Shaping a nanobody against an Eggerthella sinensis response regulator

The target is a response regulator transcription factor from Eggerthella sinensis, possibly a single domain of it: EAPEDAARRLSQSIVARCDEIAAAYALSPRETEVFMLLAQGRTCSFVQEELVLAESTVKTHMSHIYGKLGVSGRQEMMDLLFGESKEKTGA

The starting nanobody is: QVQLVESGGGLVQAGGSLRLSCTASGRTDRIYVMAWFRQAPGKEREFLATVNLRYGRTYYMDSVKGRFTISRDKGKNTVYLQMDSLKPEDTAVYYCTALLSGGGASIYWGQGTQVTVSS

Structure prediction before any mutation:
Amino acid sequence: EAPEDAARRLSQSIVARCDEIAAAYALSPRETEVFMLLAQGRTCSFVQEELVLAESTVKTHMSHIYGKLGVSGRQEMMDLLFGESKEKTGA
Amino acid sequence: QVQLVESGGGLVQAGGSLRLSCTASGRTDRIYVMAWFRQAPGKEREFLATVNLRYGRTYYMDSVKGRFTISRDKGKNTVYLQMDSLKPEDTAVYYCTALLSGGGASIYWGQGTQVTVSS
């Protein structure tokens, strides 16, 4: 498998996982858009500009997203999404 | 693959208490978050509370804050929902979920347990 094809497949898998989580946890369409950008590692400022939202609105969405997922911020969310658990189990 | 089994539901009078349990089996070491939802007849499923199994952090929706408490055992295989000061509007099927960390998305659901609160 060519390296570019593997990278594309990984990116599509991340998107599918985020969509599944957003649907299961009943994120609104707007919360889902915010969640997807945060999952890519984007800053609050980037989200504001990309989605044309006020800072307070983005922060409200972030609070609800992080709360429902049981995480305190981006690092814990990334641990949830990408985790260390892809390695073999048993130690 | 994770299996979730809820128990502890039943009929209780208003003002009473119930404790629901959700026991996880299978590959439970990667469970990152467990949560409780409920669905009343004719209504959409409602998120209630979550607990992060790595850090112990909890989060509650305002509708149940102060009345419901989510907790876990030391082994991380069982979570509880202690429900106090129950009201008829708490009548619903209660579902447990588990969200695993890492790739290969997986959100697992239990079959649900009925809670009925009467006057």
């Amino acid at each position: 498998e060519a390296p570019e094809d593997a990278a594309r497949r990984l990116s599509q898998s991340i998107v599918a996982r985020c969509d599944e989580i957003a649907a299961a946890y009943a994120l609104s369409p707007r919360e889902t858009e915010v969640f997807m950008l945060l999952a890519q590692g984007r800053t609050c400022s980037f989200v504001q500009e990309e989605l044309v939202l006020a800072e307070s609105t983005v922060k409200t969405h972030m609070s609800h997203i992080y709360g429902k997922l049981g995480v305190s911020g981006r690092q814990e969310m990334m641990d949830l999404l990408f985790g260390e658990s892809k390695e073999k189990t048993g130690a | 693959q994770v299996q979730l089994v809820e128990s502890g539901g039943g009929l209780v009078q208003a003002g009473g208490s119930l404790r629901l349990s959700c026991t996880a089996s299978g590959r439970t070491d990667r469970i990152y978050v467990m949560a409780w939802f409920r669905q009343a007849p004719g209504k959409e499923r409602e998120f209630l509370a979550t607990v992060n199994l790595r850090y112990g952090r909890t989060y509650y929706m305002d509708s149940v804050k102060g009345r419901f408490t989510i907790s876990r055992d030391k082994g991380k295989n069982t979570v509880y929902l202690q429900m106090d000061s129950l009201k008829p509007e708490d009548t619903a099927v209660y579902y447990c979920t588990a969200l695993l960390s890492g790739g290969g998305a997986s959100i697992y659901w239990g079959q649900g347990t009925q809670v009925t609160v009467s006057s």

The site is mostly helical, with nonpolar surface at target I21, Y25 and L80, charges at R17 and E76, and a loop around G70. The nanobody meets it with all three CDR loops and part of its framework. Numbering is sequential along each chain, not by an antibody scheme. All structures and binding effects here are computed, not measured.

What happens when the first step puts S101R/G103N/A105G into CDR3? Result: predicted binding is improved, and this becomes the working design. R101 lies against target L80, as the serine did. N103 forms a backbone hydrogen bond with target L81, previously only grazed, and G105 trades packing on target R17 for a hydrogen bond from its backbone. The loop may fit more closely, but no single substitution can take the credit.

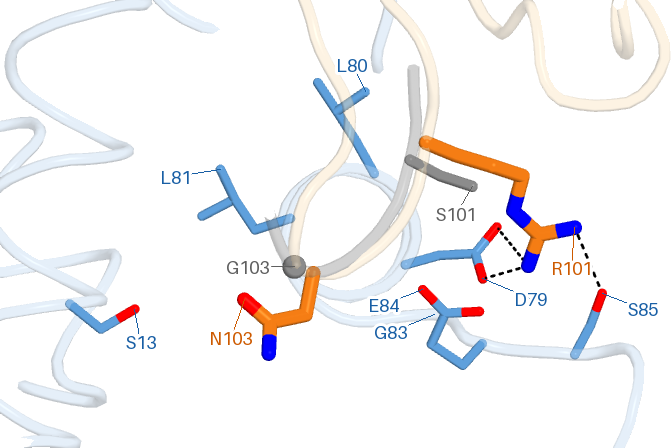
S101R/G103N near target L80, L81 and E84, with old side chains gray, new ones orange and target residues blue. The close-ups each come from a single predicted structure, whose polar contacts are dashed; the discussion ignores those that don't recur across predictions.

What does L99G do in CDR3? Result: the modelled interaction gets much weaker. Leucine nestles among target I21, Y25 and L80, whereas glycine only brushes Y25. Removing the side chain probably leaves this hydrophobic patch unfilled.

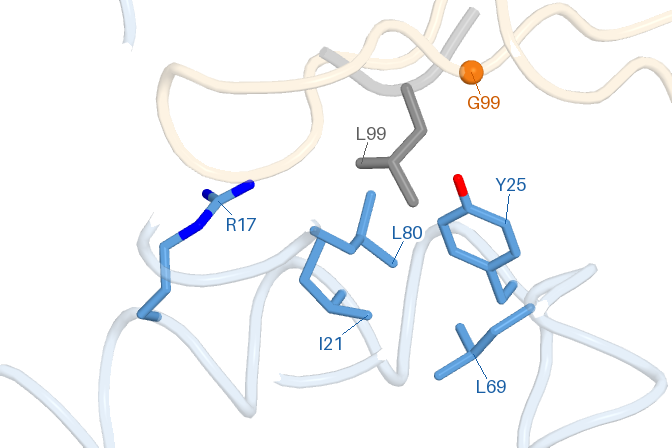
L99G beside target I21, Y25 and L80.

How about R54Y in CDR2? Result: predicted binding is essentially unchanged, so R54 stays. Neither side chain holds a steady contact with the target in this pose.

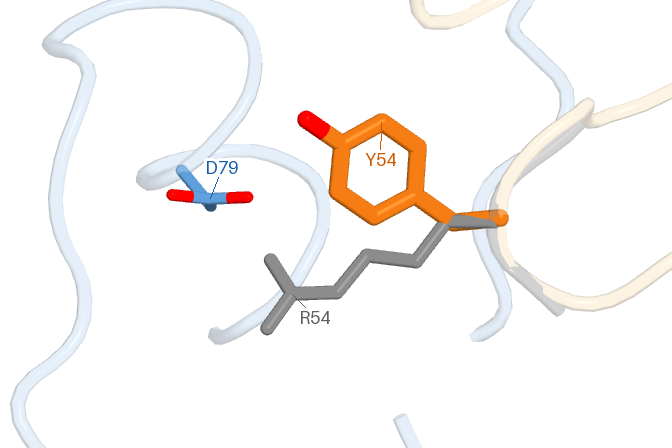
R54Y with target D79.

And R57L, in the same loop? Result: it is predicted to destabilize the complex greatly. Leucine still rests on target S72 but cannot make arginine's salt bridge to target E76, the likely cause.

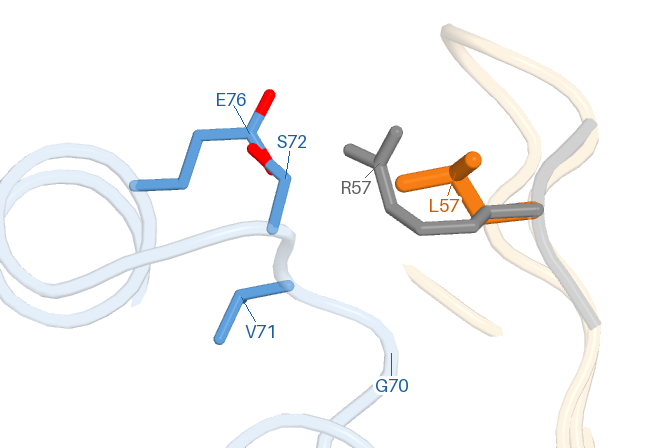
R57L near target S72 and E76.

How does CDR3 take L100F/R101D/I107F? Result: predicted binding is sharply reduced, and the variant finds no reliable placement. In the working design, L100's backbone bonds to target R17, R101 touches target L80, and I107 covers target E20, I21 and A24. Added bulk or reversed charge could each be responsible.

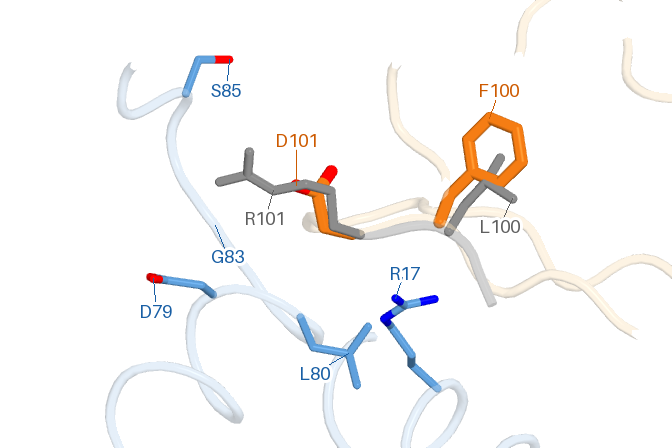
L100F/R101D with target R17, D79 and L80.

What follows from G105W in CDR3? Result: the modelled interaction gets weaker. Tryptophan spreads over target R17, E20, I21 and L81, but the backbone bond to R17 goes, and binder A35 and T97 lose touch with target Y25. The large ring may disturb the fit more than its packing repays.

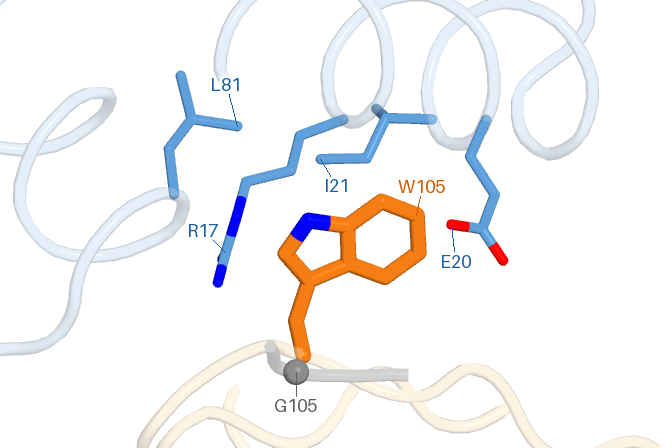
G105W among target R17, E20, I21 and L81.

What about Y55V in CDR2? Result: predicted binding holds about level, and Y55 stays. Tyrosine leans on target E76 and valine makes no lasting contact, so that packing seems to contribute little.

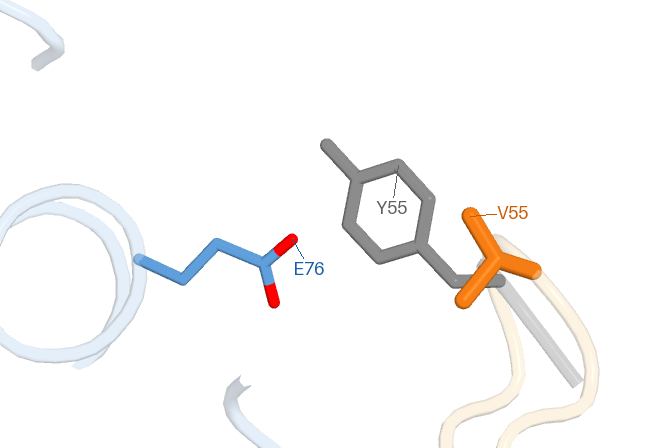
Y55V beside target E76.

Where does V33N/R57K, spanning CDR1 and CDR2, lead? Result: the modelled interaction gets far weaker. Valine packs on target G70, whereas N33 hydrogen bonds to target Y25 and the L69 backbone. K57 keeps the contact with target S72 but, despite its charge, loses the E76 salt bridge. That echoes R57L, though N33 may share the blame.

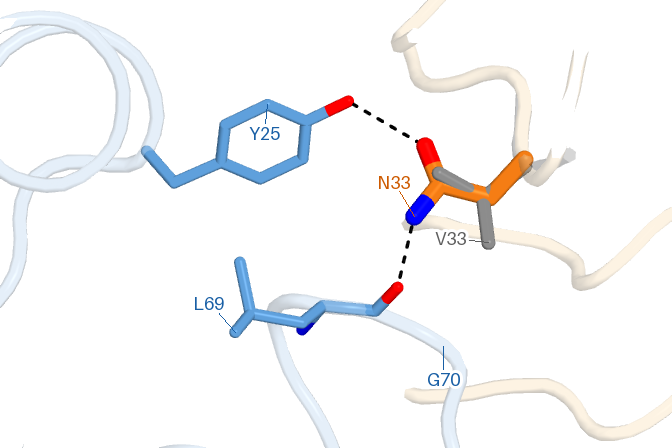
V33N near target Y25, L69 and G70.

What of Y32S/R57L/L99F, one in each CDR? Result: this step is predicted to destabilize the complex severely, leaving no dependable binding mode. It replaces Y32 on target L80, R57 at target E76 and L99 in the hydrophobic patch. R57L is already costly alone, so the other two cannot be judged.

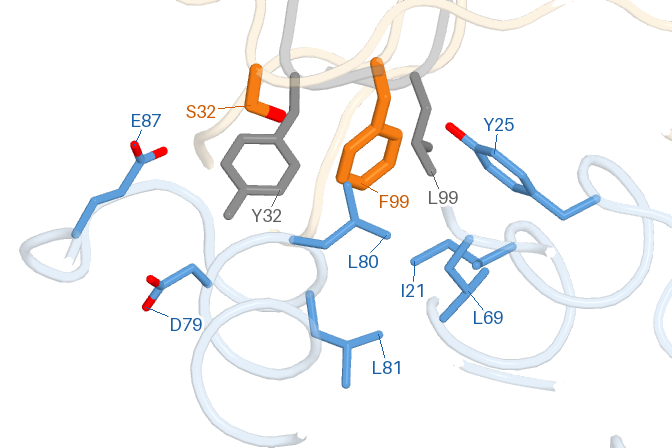
Y32S/L99F with target I21, Y25 and L80.

How does Y32N/L53W/G105A fare, again across all three loops? Result: predicted binding is reduced. N32 still meets target L80, and position 53 has no steady contact either way. A105 packs on L80, while binder positions 100, 102 and 105 lose their backbone bonds to target R17 and N103 gains one. That rearrangement may explain the decline.

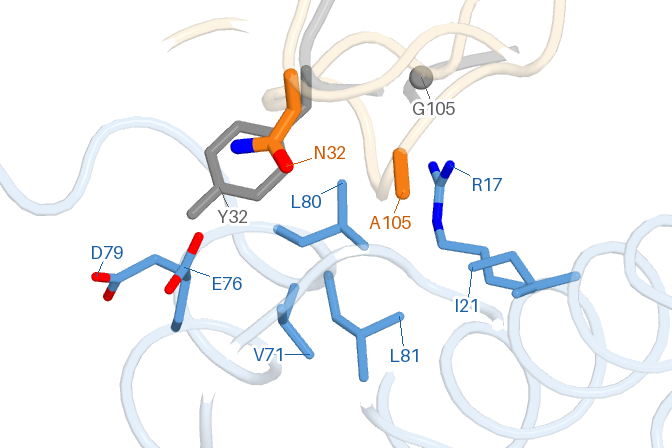
Y32N/G105A near target R17, E76 and L80.

What if R54G/T97V/G105M goes into CDR2 and CDR3? Result: the modelled interaction gets much weaker. Position 54 remains free of steady contacts, valine cannot make threonine's hydrogen bond to target Y25, and M105 skims target E20 instead of bonding to R17. Binder N103 also loses its bond to target L81. The individual costs cannot be separated.

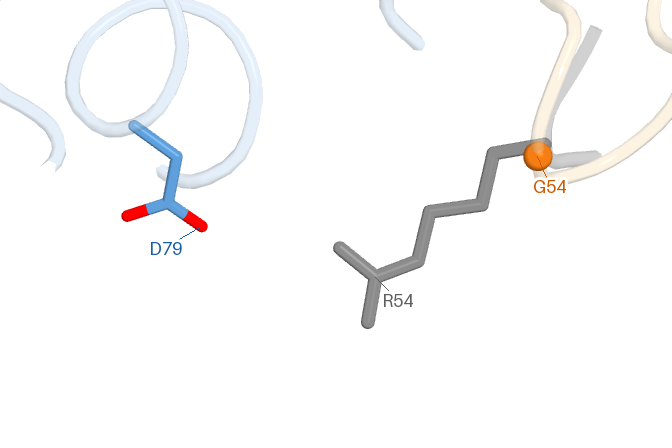
R54G with target D79.

What does Y32Q do by itself in CDR1? Result: it is predicted to stabilize the complex and joins the working design. Glutamine packs on target L80, as tyrosine did, so the explanation may lie nearby. Binder V33 moves from target G70 to Y25 and L80, and binder T50 bonds to the target K68 backbone, although T97 lets go of Y25. A slimmer side chain perhaps lets the loops settle.

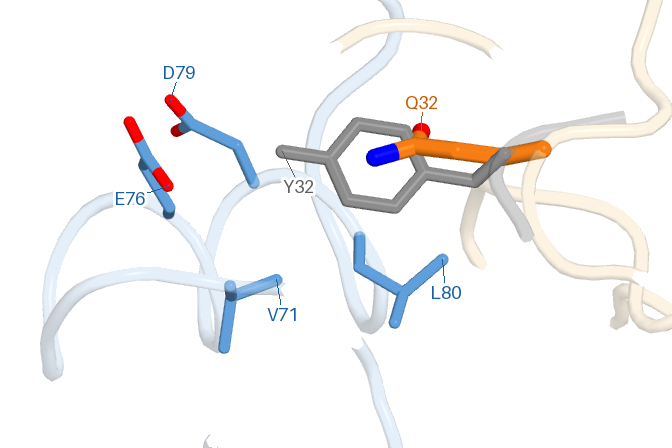
Y32Q near target V71, E76 and L80.

How does Y55R/G104E, in CDR2 and CDR3, compare? Result: predicted binding is greatly reduced. Tyrosine packs on target E76, but R55 only grazes S72 and E76, forming no salt bridge. E104 loses glycine's light touch on target R17. The V33 and T50 contacts just gained also vanish, suggesting a disturbed fit.

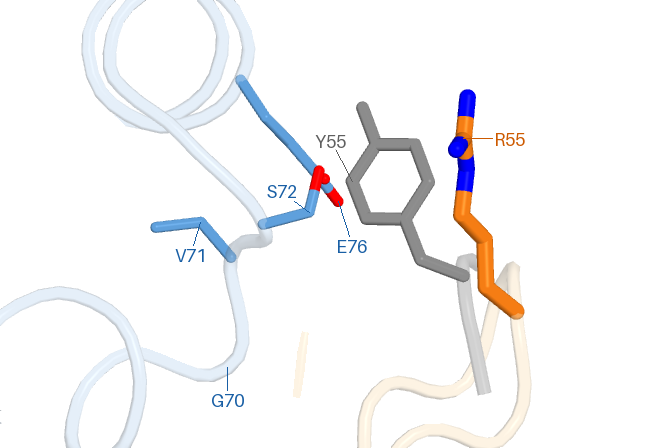
Y55R beside target S72 and E76.

What comes of N52L/L53W in CDR2? Result: the modelled interaction gets far weaker, with no trustworthy docked arrangement. N52 hydrogen bonds to the backbone of target L69 and G70, which leucine's side chain cannot do. That is a plausible cause, but tryptophan at the previously non-contacting position 53 may contribute.

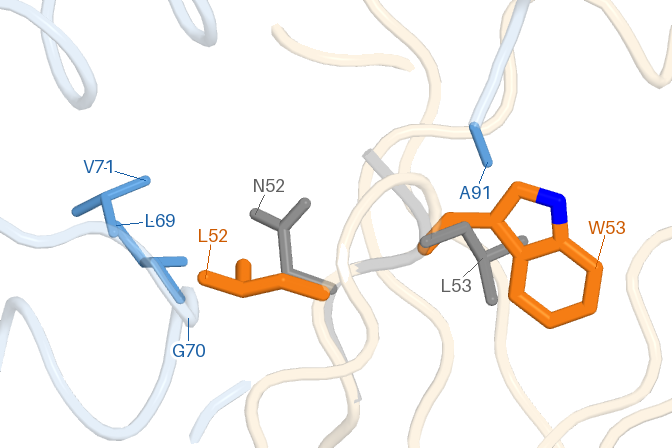
N52L/L53W laid onto the working design's pose, near target L69, G70 and V71.

And Y55D in that loop? Result: it is predicted to destabilize the complex markedly. Aspartate gives up the packing on target E76, even as binder Q32 and N52 gain hydrogen bonds there. Valine lost that packing harmlessly in an earlier design, so repulsion between acidic side chains is the likelier explanation.

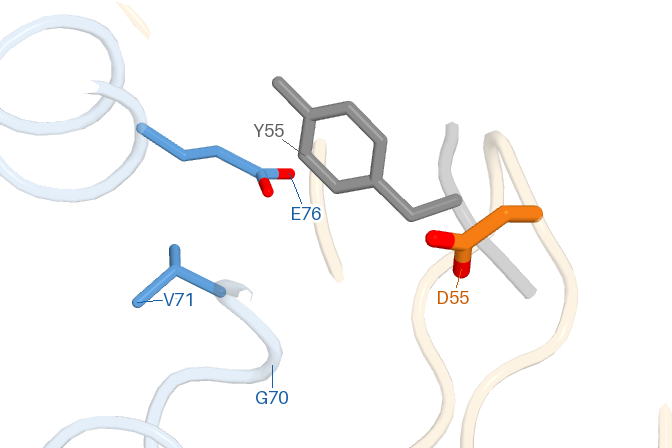
Y55D near target G70, V71 and E76.

What happens with V33S/T50S, in CDR1 and CDR2? Result: predicted binding is improved, and the working design takes both substitutions. The pose shifts. Position 33 leaves target Y25 and L80 to pack on G70 and bond to the L69 backbone, while position 50 moves its hydrogen bond from the target K68 backbone to that of G67. Binder Q32 now reaches target G70, V71 and E76. Small hydroxyl side chains seem to suit this exposed backbone.

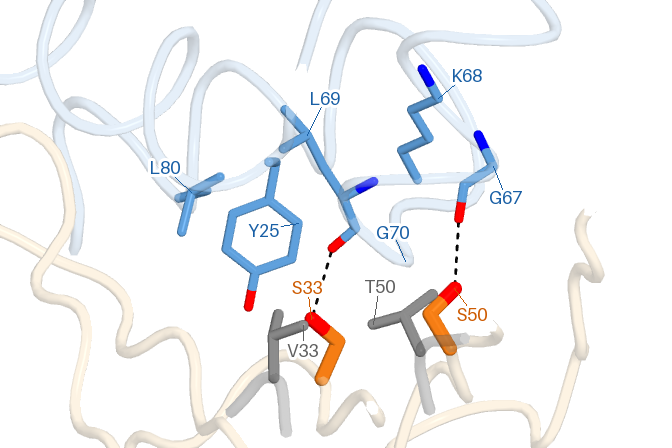
V33S/T50S along target G67, K68, L69 and G70.

What about S50T/L100S, in CDR2 and CDR3? Result: predicted binding is about unchanged, so neither is kept. T50 packs on target K68 instead of bonding to G67, and position 100 merely brushes target L80 either way. Binder R101 loses a salt bridge to target E84, while N103 regains its bond to target L81. These exchanges may cancel.

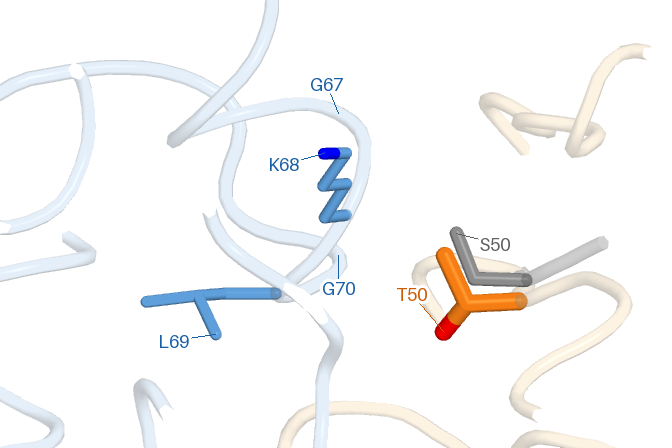
S50T beside target G67 and K68.

The best design overall carries Y32Q/V33S/T50S/S101R/G103N/A105G, and its predicted binding is far stronger than at the start, with a confidently modelled interface: QVQLVESGGGLVQAGGSLRLSCTASGRTDRIQSMAWFRQAPGKEREFLASVNLRYGRTYYMDSVKGRFTISRDKGKNTVYLQMDSLKPEDTAVYYCTALLRGNGGSIYWGQGTQVTVSS

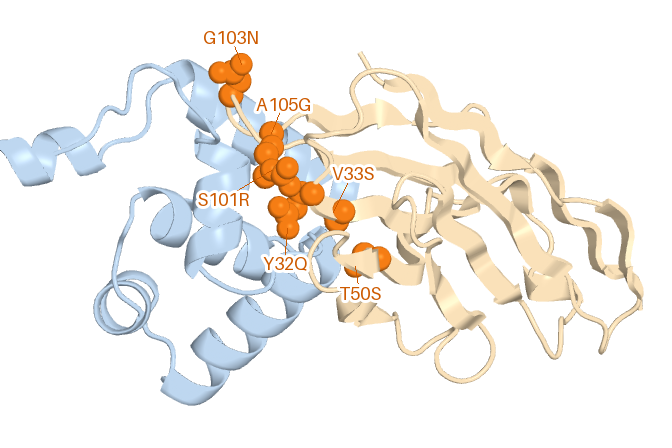
The final complex, with the target pale blue, the nanobody pale orange and side chains that differ from the start as orange spheres.

What does this target want from a binder? The predictions favor hydrophobic cover for target I21, Y25 and L80, centred on binder L99 and flanked by I107 and framework F37 and F47. Along target G67 to G70 they favor compact hydrogen-bonding side chains: Q32, S33, N52 and serine, or perhaps threonine, at 50. In CDR3 they favor glycine at 105 and a backbone able to bond to target L80 and L81, with R101 reaching target E84.

They also favor an arginine paired with target E76. Binder R57 supplies it in earlier poses and R54 in the final one, so R54's early tolerance may no longer hold. The modelled outcomes argue against stripping the side chain from binder position 99, adding bulk at 105, placing an acid at 55, or giving up that salt bridge.